User: A phenylalanine on a helix of beta-lactamase HcpA lies among several heavy-chain side chains of an antibody Fv. How does the interface form around it?

The target sequence is: MYRTGKGIKQDDFKAVKFYQKACDLKSGSGCFNLGIMYRTGKGIKQDDFKAVKFYQKACDLKSGSGCVNLGFMYELARALNKMILKQ

The starting Fv is: VH: QVQLVQSGAEVRKPGASVTVSCKTSGYTFTTSQFVWVRQAPGQGLEWMGVILQLINKRYFAQKFKGRVTLTRDTSTSTVFMELSSLRSDDTAIYYCARIGAGTRGGVFVPLFSFWGQGTLVTVSS VL: DIVMTQSPLSLPVTPGEAASISCRSSQSLLDAYGNSLLDWYLQKPGQSPQLLIYLASNRFTGVPHRFSGSGSGTEFTLKISRVEAEDVGVYYCMQHASGFTFGQGTKVEIK

Co-folded model of the target and the binder:
Amino acid sequence: MYRTGKGIKQDDFKAVKFYQKACDLKSGSGCFNLGIMYRTGKGIKQDDFKAVKFYQKACDLKSGSGCVNLGFMYELARALNKMILKQ
Amino acid sequence: QVQLVQSGAEVRKPGASVTVSCKTSGYTFTTSQFVWVRQAPGQGLEWMGVILQLINKRYFAQKFKGRVTLTRDTSTSTVFMELSSLRSDDTAIYYCARIGAGTRGGVFVPLFSFWGQGTLVTVSS
Amino acid sequence: DIVMTQSPLSLPVTPGEAASISCRSSQSLLDAYGNSLLDWYLQKPGQSPQLLIYLASNRFTGVPHRFSGSGSGTEFTLKISRVEAEDVGVYYCMQHASGFTFGQGTKVEIK
């Protein structure tokens, strides 16, 4: 699979579909990789809420990176809320 | 600067339980993530479990599921690992580590970058 | 359940010479971004482990340039271009694609 940084490519779109199927079949790595696609906006519209959802599924399915990314997404969200409130 | 200070060495008999503490400073405790890793004498490193504090979630290696309890006390910035139904092959040095965040392409990388000094637990009759 | 296999398990070296440590995983460690979810740790005698390399090839802060990591997917190598006395210890690879699994360790010691 290739990413070129030139917006949504057919290969990235196919990768998202593959990871969606793998995650539906209870693959922890599939869910984690789908979370990455949402986090980065590769092959699908960027959406941090969806990224968190799929990192949660990945962590529940024992993906180590899924667990860590889930935790740090919440840490990031709380830090950003503090900055906004100080303004 | 992050510091993790663990409780002292413990001796237990088979069938007992042990609790190892890991006191943290230099970082916001309630948002931190911690991992527990052990090392039997002359052996390699073995992951036991992780605690994700902001979402109050804990995940364990299959080998330890049912025997390991991870708890915390936010008033003292301390995490605890309790291992129950001890066996002689549970003799090991037990480490806590705070999981730091690296990033690559906007994705977080788990960095076990801050470790406690280790706690020797000896299980003998 | 990903099995991590290191070789050699013992590596006596002469100071100033290169050292090479291999790590193999039973499954691909590639993520969707193209990163390999594989890190390297050093445990010096009597010390806690310390992070050297993350995501196969990235040196952690403060790690000397004589340490380099390479590989992708299932095959990984840590190289020390010129071994120094302070590099003695046990080197571990660790995967974080499924749980967290360390290799058996490679003990590097001075001959």
């Amino acid at each position: 699979m290739y990413r070129t940084g030139k917006g949504i490519k057919q290969d990235d779109f196919k990768a998202v579909k593959f990871y969606q199927k793998a995650c539906d079949l209870k693959s922890g790595s599939g869910c984690f990789n789908l979370g990455i696609m949402y986090r980065t906006g590769k092959g699908i519209k960027q959406d941090d809420f969806k990224a968190v959802k799929f990192y949660q599924k990945a962590c529940d399915l024992k993906s180590g990176s899924g667990c860590v990314n889930l935790g740090f997404m919440y840490e990031l969200a709380r830090a950003l809320n503090k900055m906004i409130l100080k303004q | 600067q992050v510091q993790l200070v663990q409780s002292g060495a413990e001796v237990r008999k088979p069938g007992a339980s042990v609790t190892v503490s890991c006191k943290t400073s230099g970082y916001t405790f309630t948002t931190s993530q911690f991992v527990w890793v052990r090392q039997a004498p002359g052996q390699g490193l073995e992951w036991m479990g992780v605690i994700l504090q902001l979402i109050n979630k804990r995940y364990f290696a299959q080998k330890f599921k049912g025997r390991v309890t991870l708890t915390r006390d936010t008033s003292t910035s301390t995490v605890f690992m309790e291992l129950s139904s001890l066996r002689s092959d549970d003799t090991a040095i037990y480490y806590c580590a705070r999981i730091g965040a690296g990033t690559r392409g906007g994705v977080f990388v788990p960095l076990f970058s801050f470790w406690g000094q280790g706690t020797l637990v000896t299980v003998s009759s | 359940d990903i099995v991590m296999t290191q070789s050699p398990l013992s590596l006596p070296v002469t100071p100033g010479e290169a050292a090479s440590i291999s790590c193999r995983s039973s499954q691909s460690l590639l993520d969707a971004y193209g990163n390999s979810l594989l890190d390297w740790y050093l445990q010096k005698p009597g010390q806690s482990p310390q992070l050297l390399i993350y995501l196969a090839s990235n040196r952690f802060t403060g790690v000397p340039h004589r340490f380099s990591g390479s590989g992708s997917g299932t095959e990984f190598t840590l190289k020390i271009s010129r071994v120094e006395a302070e590099d003695v210890g046990v080197y571990y690879c660790m995967q974080h694609a499924s749980g967290f699994t360390f290799g058996q360790g490679t003990k590097v010691e001075i001959k």

Expert: That residue is target F72, which touches VH Q33, I99, A101 and F108. Nearby, CDR-H2 lies against target C67, L70 and Y74. On the light side, CDR-L1 covers target I36, and CDR-L3 hydrogen bonds to the stretch from target K62 to S65. Numbering is sequential along each chain. All structures and binding outcomes here are computed predictions, and none comes from an assay.

User: What happens with VH G100E and VH P110L together?

Expert: Both sit in CDR-H3, where VH G100 grazes target F72 and VH P110 rests on target V68. The variant is predicted to bind far more weakly, so the starting design remains the reference for comparison. No reliable bound arrangement emerges. Glycine and proline may both shape this loop, but their effects cannot be separated here.

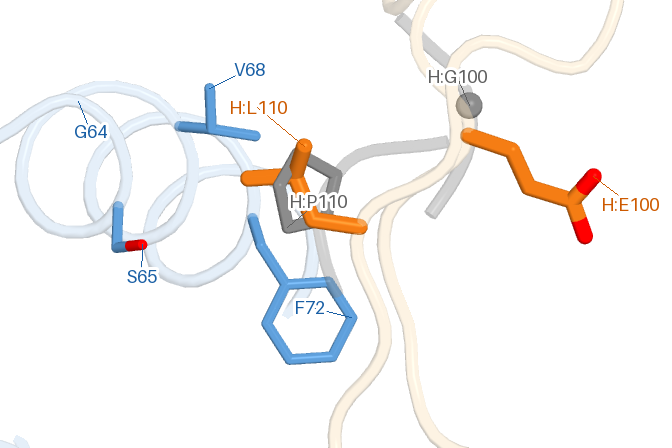
VH P110L and G100E, with old side chains gray, new ones orange, and target G64, S65, V68 and F72 blue. Only one of the repeated predictions is pictured each time, with dashes for its possible hydrogen bonds; the discussion ignores those that don't recur across predictions.

User: How about VH T31H with VL A32I?

Expert: VH T31 in CDR-H1 touches target E75 and R78. VL A32 in CDR-L1 meets target Y19, N33 and I36, with a backbone hydrogen bond to that asparagine. The predicted effect is strongly negative, and the complex cannot be modelled with confidence. Either larger side chain might crowd the interface.

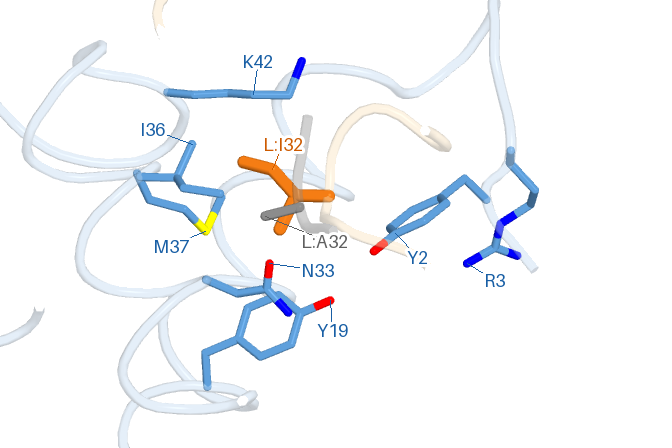
VL A32I near target Y19, N33, I36 and M37.

User: And VH G106L with VL D31M?

Expert: VH G106 in CDR-H3 hydrogen bonds through its backbone to target R39, while VL D31 in CDR-L1 lies against target I36. This variant is predicted to bind more tightly and becomes the reference. The leucine keeps the hydrogen bond and adds packing against target R39. The methionine still meets target I36, plausibly suiting that nonpolar surface better than a carboxylate. VL Y33 also gains contact with target M37, and VL L37 with target S65. Neither replacement can be credited alone.

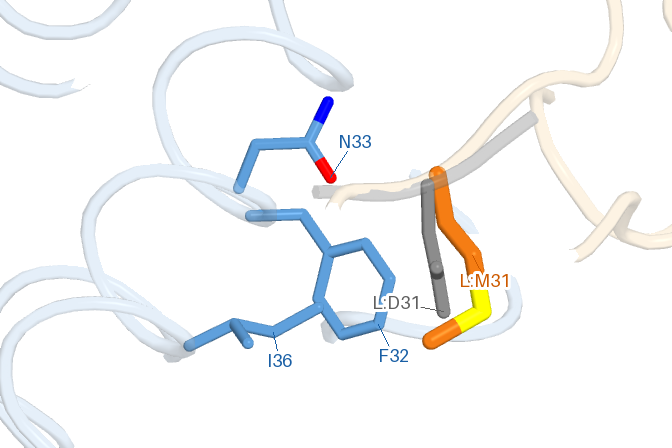
VL D31M beside target F32, N33 and I36.

User: What does VL Y33N do?

Expert: In the reference, this CDR-L1 tyrosine lies across target I36, M37 and K42. Replacing it is predicted to be harmful. The asparagine finds no lasting contact, probably because it is too short and polar to cover the same surface.

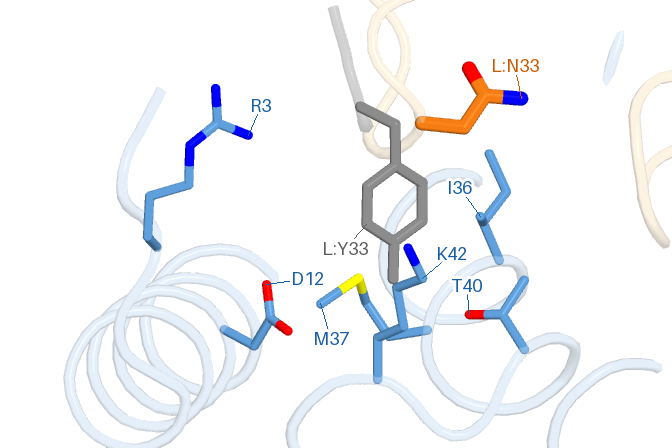
VL Y33N with target I36, M37, T40 and K42.

User: What if VL Y33S comes with VH V107I?

Expert: VH V107 in CDR-H3 shares target I36 with that same tyrosine. Predicted binding is much weaker, with no dependable placement of the Fv. Losing the ring is a likely contributor, given the asparagine result, although the isoleucine may also matter.

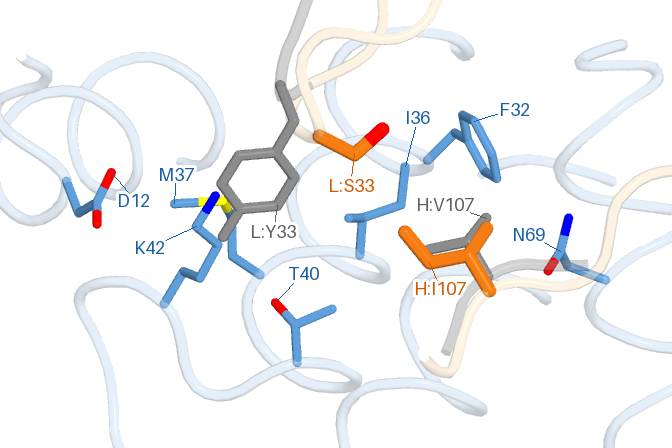
VL Y33S and VH V107I around target F32, I36, M37 and K42.

User: How do VH I55T and VH F108I fare?

Expert: VH I55 in CDR-H2 touches target L70 and Y74. VH F108 in CDR-H3 presses against target F72 and M73, and its backbone hydrogen bonds to target N69. The pair is predicted to be very harmful, and the bound geometry is uncertain. Both replacements shrink hydrophobic side chains, so either could loosen the packing.

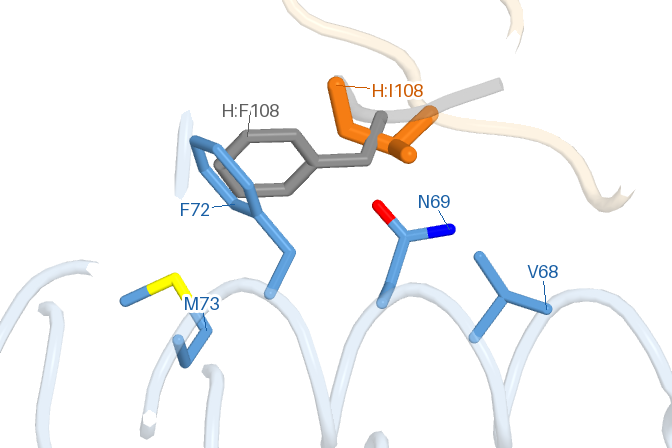
VH F108I near target V68, N69, F72 and M73.

User: What about VH A101Y?

Expert: This CDR-H3 alanine touches target F72. The predicted effect is negative. Tyrosine contacts the same residue and gains no other partner, so its rigid ring may be awkward to accommodate, though the contacts do not establish a cause.

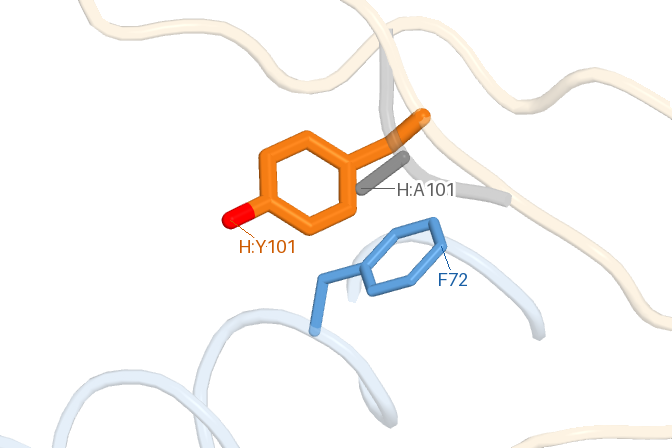
VH A101Y beside target F72.

User: And VL A32F?

Expert: The alanine sits against target Y19 and I36, with its backbone bonded to target N33. The variant is predicted to bind more weakly. Phenylalanine keeps that hydrogen bond and target I36, but trades target Y19 for M37 and K42. Meanwhile VL Y33 loses target M37, suggesting that the neighbouring rings compete for one surface.

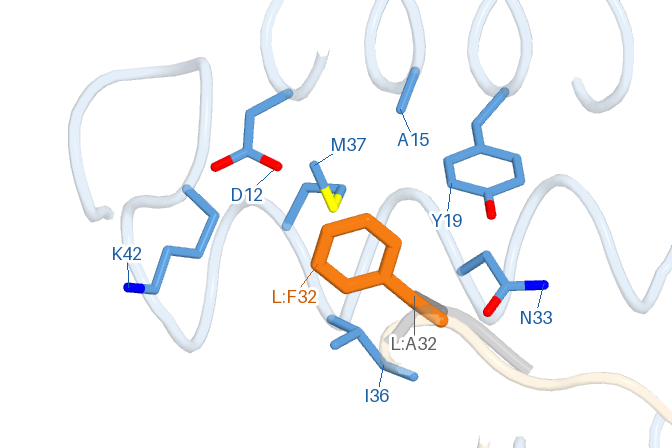
VL A32F among target Y19, N33, I36, M37 and K42.

User: What comes of VH L52R with VL S98L?

Expert: VH L52 in CDR-H2 rests on target C67, while VL S98 in CDR-L3 only brushes target K62, S63 and G64. The predicted effect is large and negative, and no trustworthy complex results. Burying arginine's charge at a nonpolar contact could be costly, but the serine replacement may contribute too.

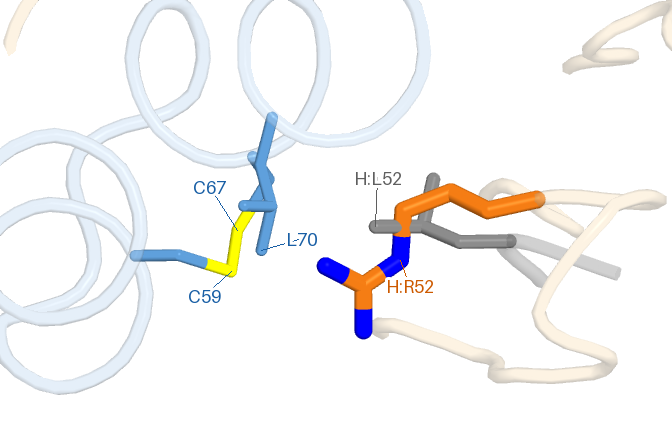
VH L52R near target C59, C67 and L70.

User: How does VL A32E compare?

Expert: This is again the alanine against target Y19 and I36. The replacement is predicted to be harmful. Glutamate retains the old contacts, hydrogen bonds to target Y19 and reaches target M37, while VL Y33 exchanges target M37 for T40. The new carboxylate also lies near target D12, so repulsion and crowding may outweigh the added bond.

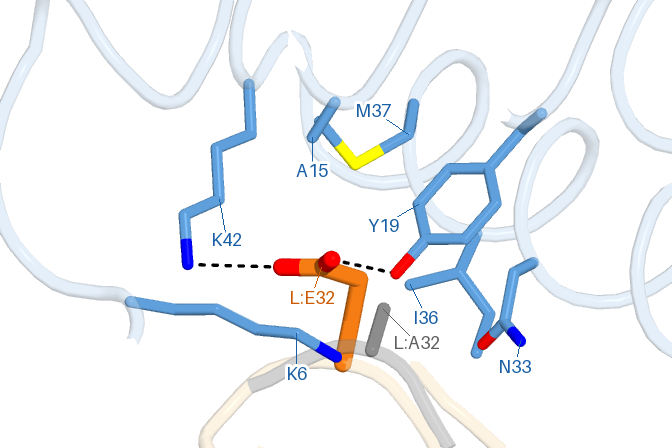
VL A32E with target Y19, N33, I36 and M37.

User: What happens with VH F108N?

Expert: This replaces only the ring that meets target F72 and M73. Much weaker binding is predicted. Asparagine holds no stable contact, VH L106 loses target R39, and VH P110 gives way to VH L111 at target V68. The phenylalanine therefore seems to position much of CDR-H3.

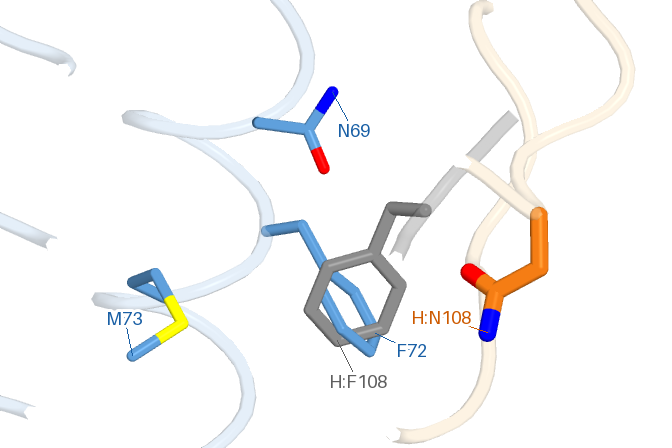
VH F108N near target N69, F72 and M73.

User: And VH A101K?

Expert: The alanine's only partner is target F72. Lysine is predicted to be helpful, and this variant becomes the reference. It keeps that contact and forms a salt bridge with target E75. Its flexible stem can apparently lie along the ring while delivering a positive charge, which tyrosine cannot offer. Elsewhere, VH Y59 shifts from target C59 and D60 to K62.

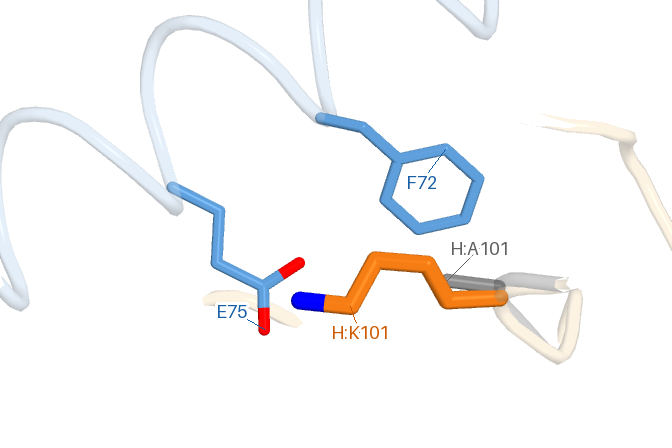
VH A101K with target F72 and E75.

User: What does VL L37F change?

Expert: This CDR-L1 leucine touches target F32 and S65. Predicted binding is about the same, so the reference keeps leucine. Phenylalanine retains both partners and adds target S29, while VH Y59 moves from target K62 to C59. The gains and losses may simply balance.

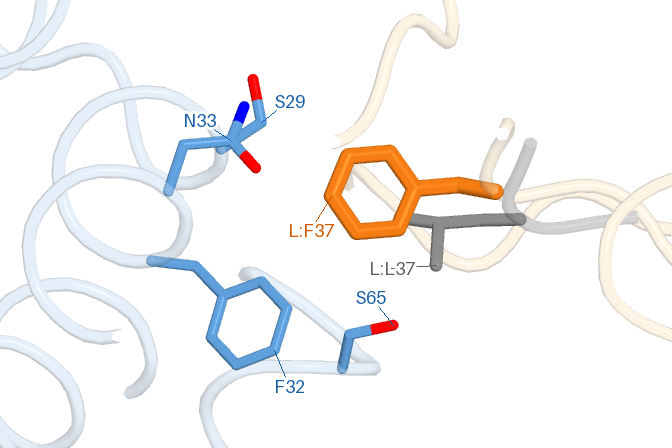
VL L37F beside target S29, F32, N33 and S65.

User: How about VH L54I with VL A32V?

Expert: VH L54 in CDR-H2 lies along target Y74, E75 and R78, and VL A32 against target Y19 and I36. The pair is predicted to be harmless, but brings no clear gain and is not kept. Isoleucine adds target G71, and valine adds packing on target N33 and M37. Losses elsewhere, including the salt bridge between VH K57 and target D60, may offset these.

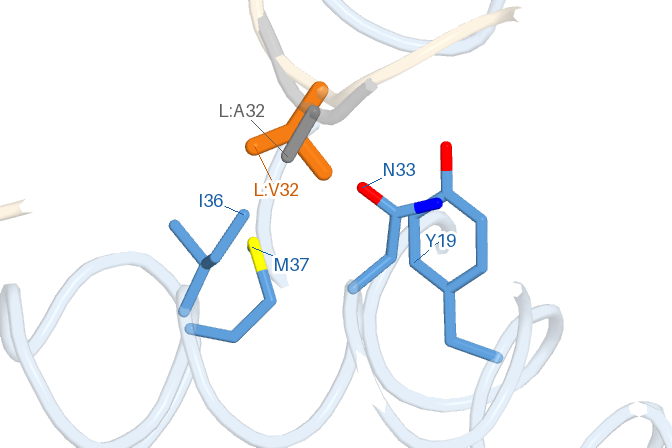
VL A32V among target Y19, N33, I36 and M37.

User: And VH V109I?

Expert: This CDR-H3 valine only skims target F72. The predicted effect is neutral, and valine stays. Isoleucine makes no persistent target contact, so the extra carbon probably has little to act on.

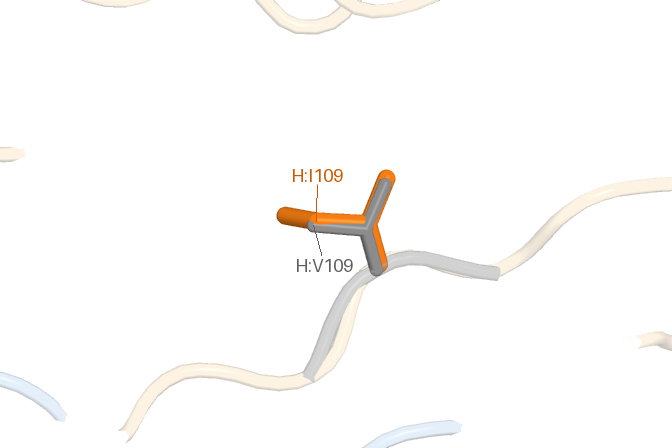
VH V109I, with no target residue close enough to be drawn.

User: What if VH L54I is paired with VL F100Y?

Expert: The leucine again starts against target Y74, E75 and R78, while VL F100 in CDR-L3 covers target G64. This variant is predicted to bind more weakly. Isoleucine adds target G71 and tyrosine keeps target G64, but VH L106 loses target T40, VL L37 loses target S65, and VH Y59 loses its hydrogen bond to target K62. Since VH L54I also appears in a neutral pair, the new hydroxyl is the likelier cause, although neither replacement is tested alone.

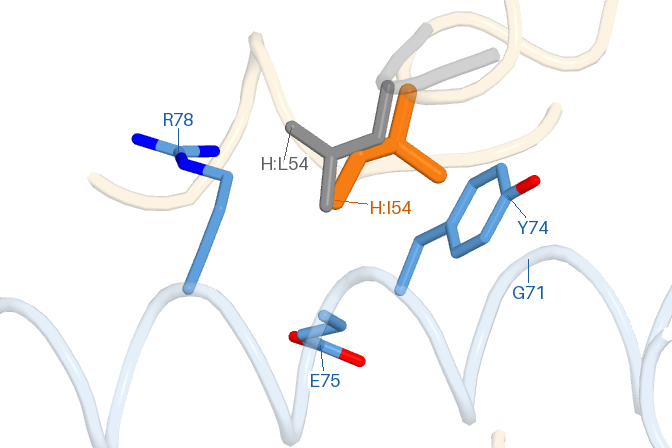
VH L54I along target G71, Y74, E75 and R78.

User: What about VH T31K?

Expert: The threonine contacts target E75 and R78. Predicted binding is essentially unchanged, and the reference stands. Lysine only just reaches target E75 and forms no salt bridge, which suggests that a nearby opposite charge needs suitable geometry to help.

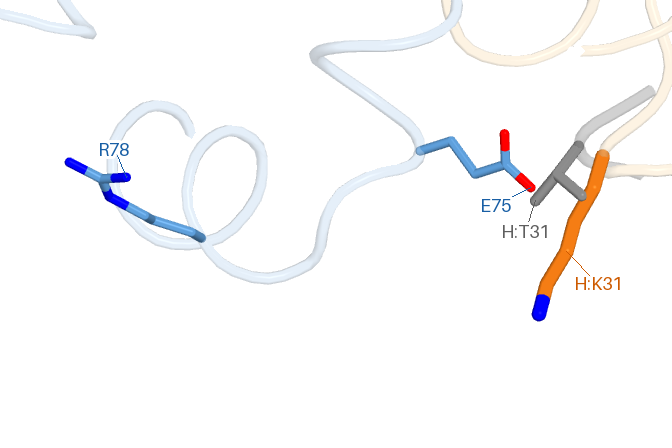
VH T31K near target E75 and R78.

User: How does VH F108R fare?

Expert: The phenylalanine still rests on target F72 and M73, with its backbone bonded to target N69. The replacement is predicted to be very harmful. Arginine keeps that bond, touches target V68 and F72, and forms a salt bridge with target E75. However, it gives up target M73, and VH K101 loses target F72. The charge pair apparently cannot make up for the ring's packing.

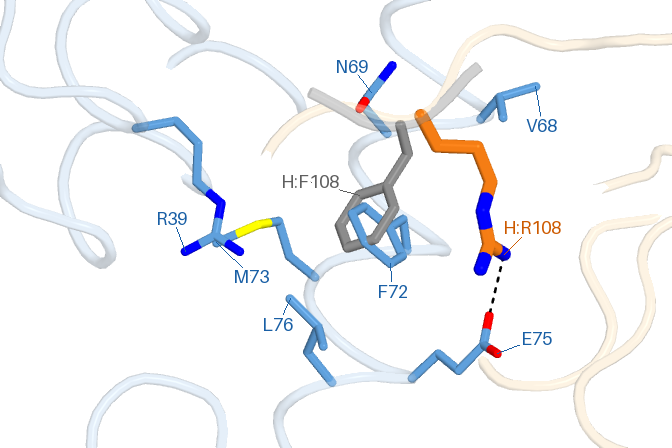
VH F108R among target V68, N69, F72, M73 and E75.

User: Which design is best overall, and what does this target want from a binder?

Expert: The best carries VH A101K, VH G106L and VL D31M. It is predicted to bind far more tightly than the start, with moderate confidence in the modelled interface.

Its sequence is: VH: QVQLVQSGAEVRKPGASVTVSCKTSGYTFTTSQFVWVRQAPGQGLEWMGVILQLINKRYFAQKFKGRVTLTRDTSTSTVFMELSSLRSDDTAIYYCARIGKGTRGLVFVPLFSFWGQGTLVTVSS VL: DIVMTQSPLSLPVTPGEAASISCRSSQSLLMAYGNSLLDWYLQKPGQSPQLLIYLASNRFTGVPHRFSGSGSGTEFTLKISRVEAEDVGVYYCMQHASGFTFGQGTKVEIK

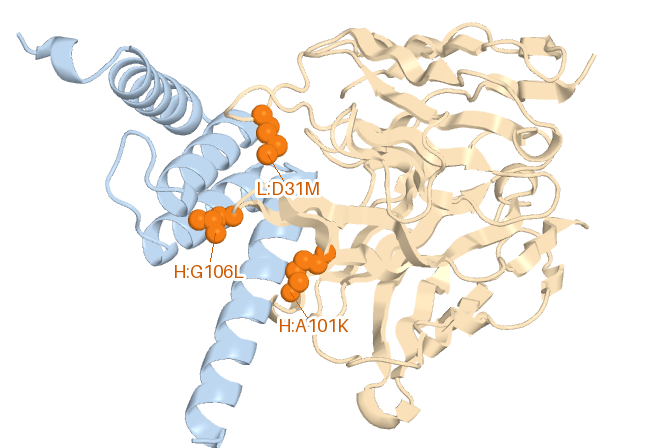
The whole final complex, with the target pale blue, the Fv pale orange and side chains that differ from the start as orange spheres.

The predictions favor a hydrophobic centre, with phenylalanine at VH 108 against target F72 and M73, and lysine beside it at VH 101 reaching target E75. Around target I36 and M37, they favor tyrosine at VL 33 and a small residue at VL 32. Leucine at VH 106 and methionine at VL 31 are supported as a pair. The nonpolar CDR-H2 contacts, VH G100, VH P110 and VL F100 look worth keeping, though that evidence comes only from paired replacements.

The predictions argue against polar or charged residues at VH 108, tyrosine at VH 101, a short polar residue at VL 33, and bulky or acidic residues at VL 32. An added contact seems to help only when the packing around it survives.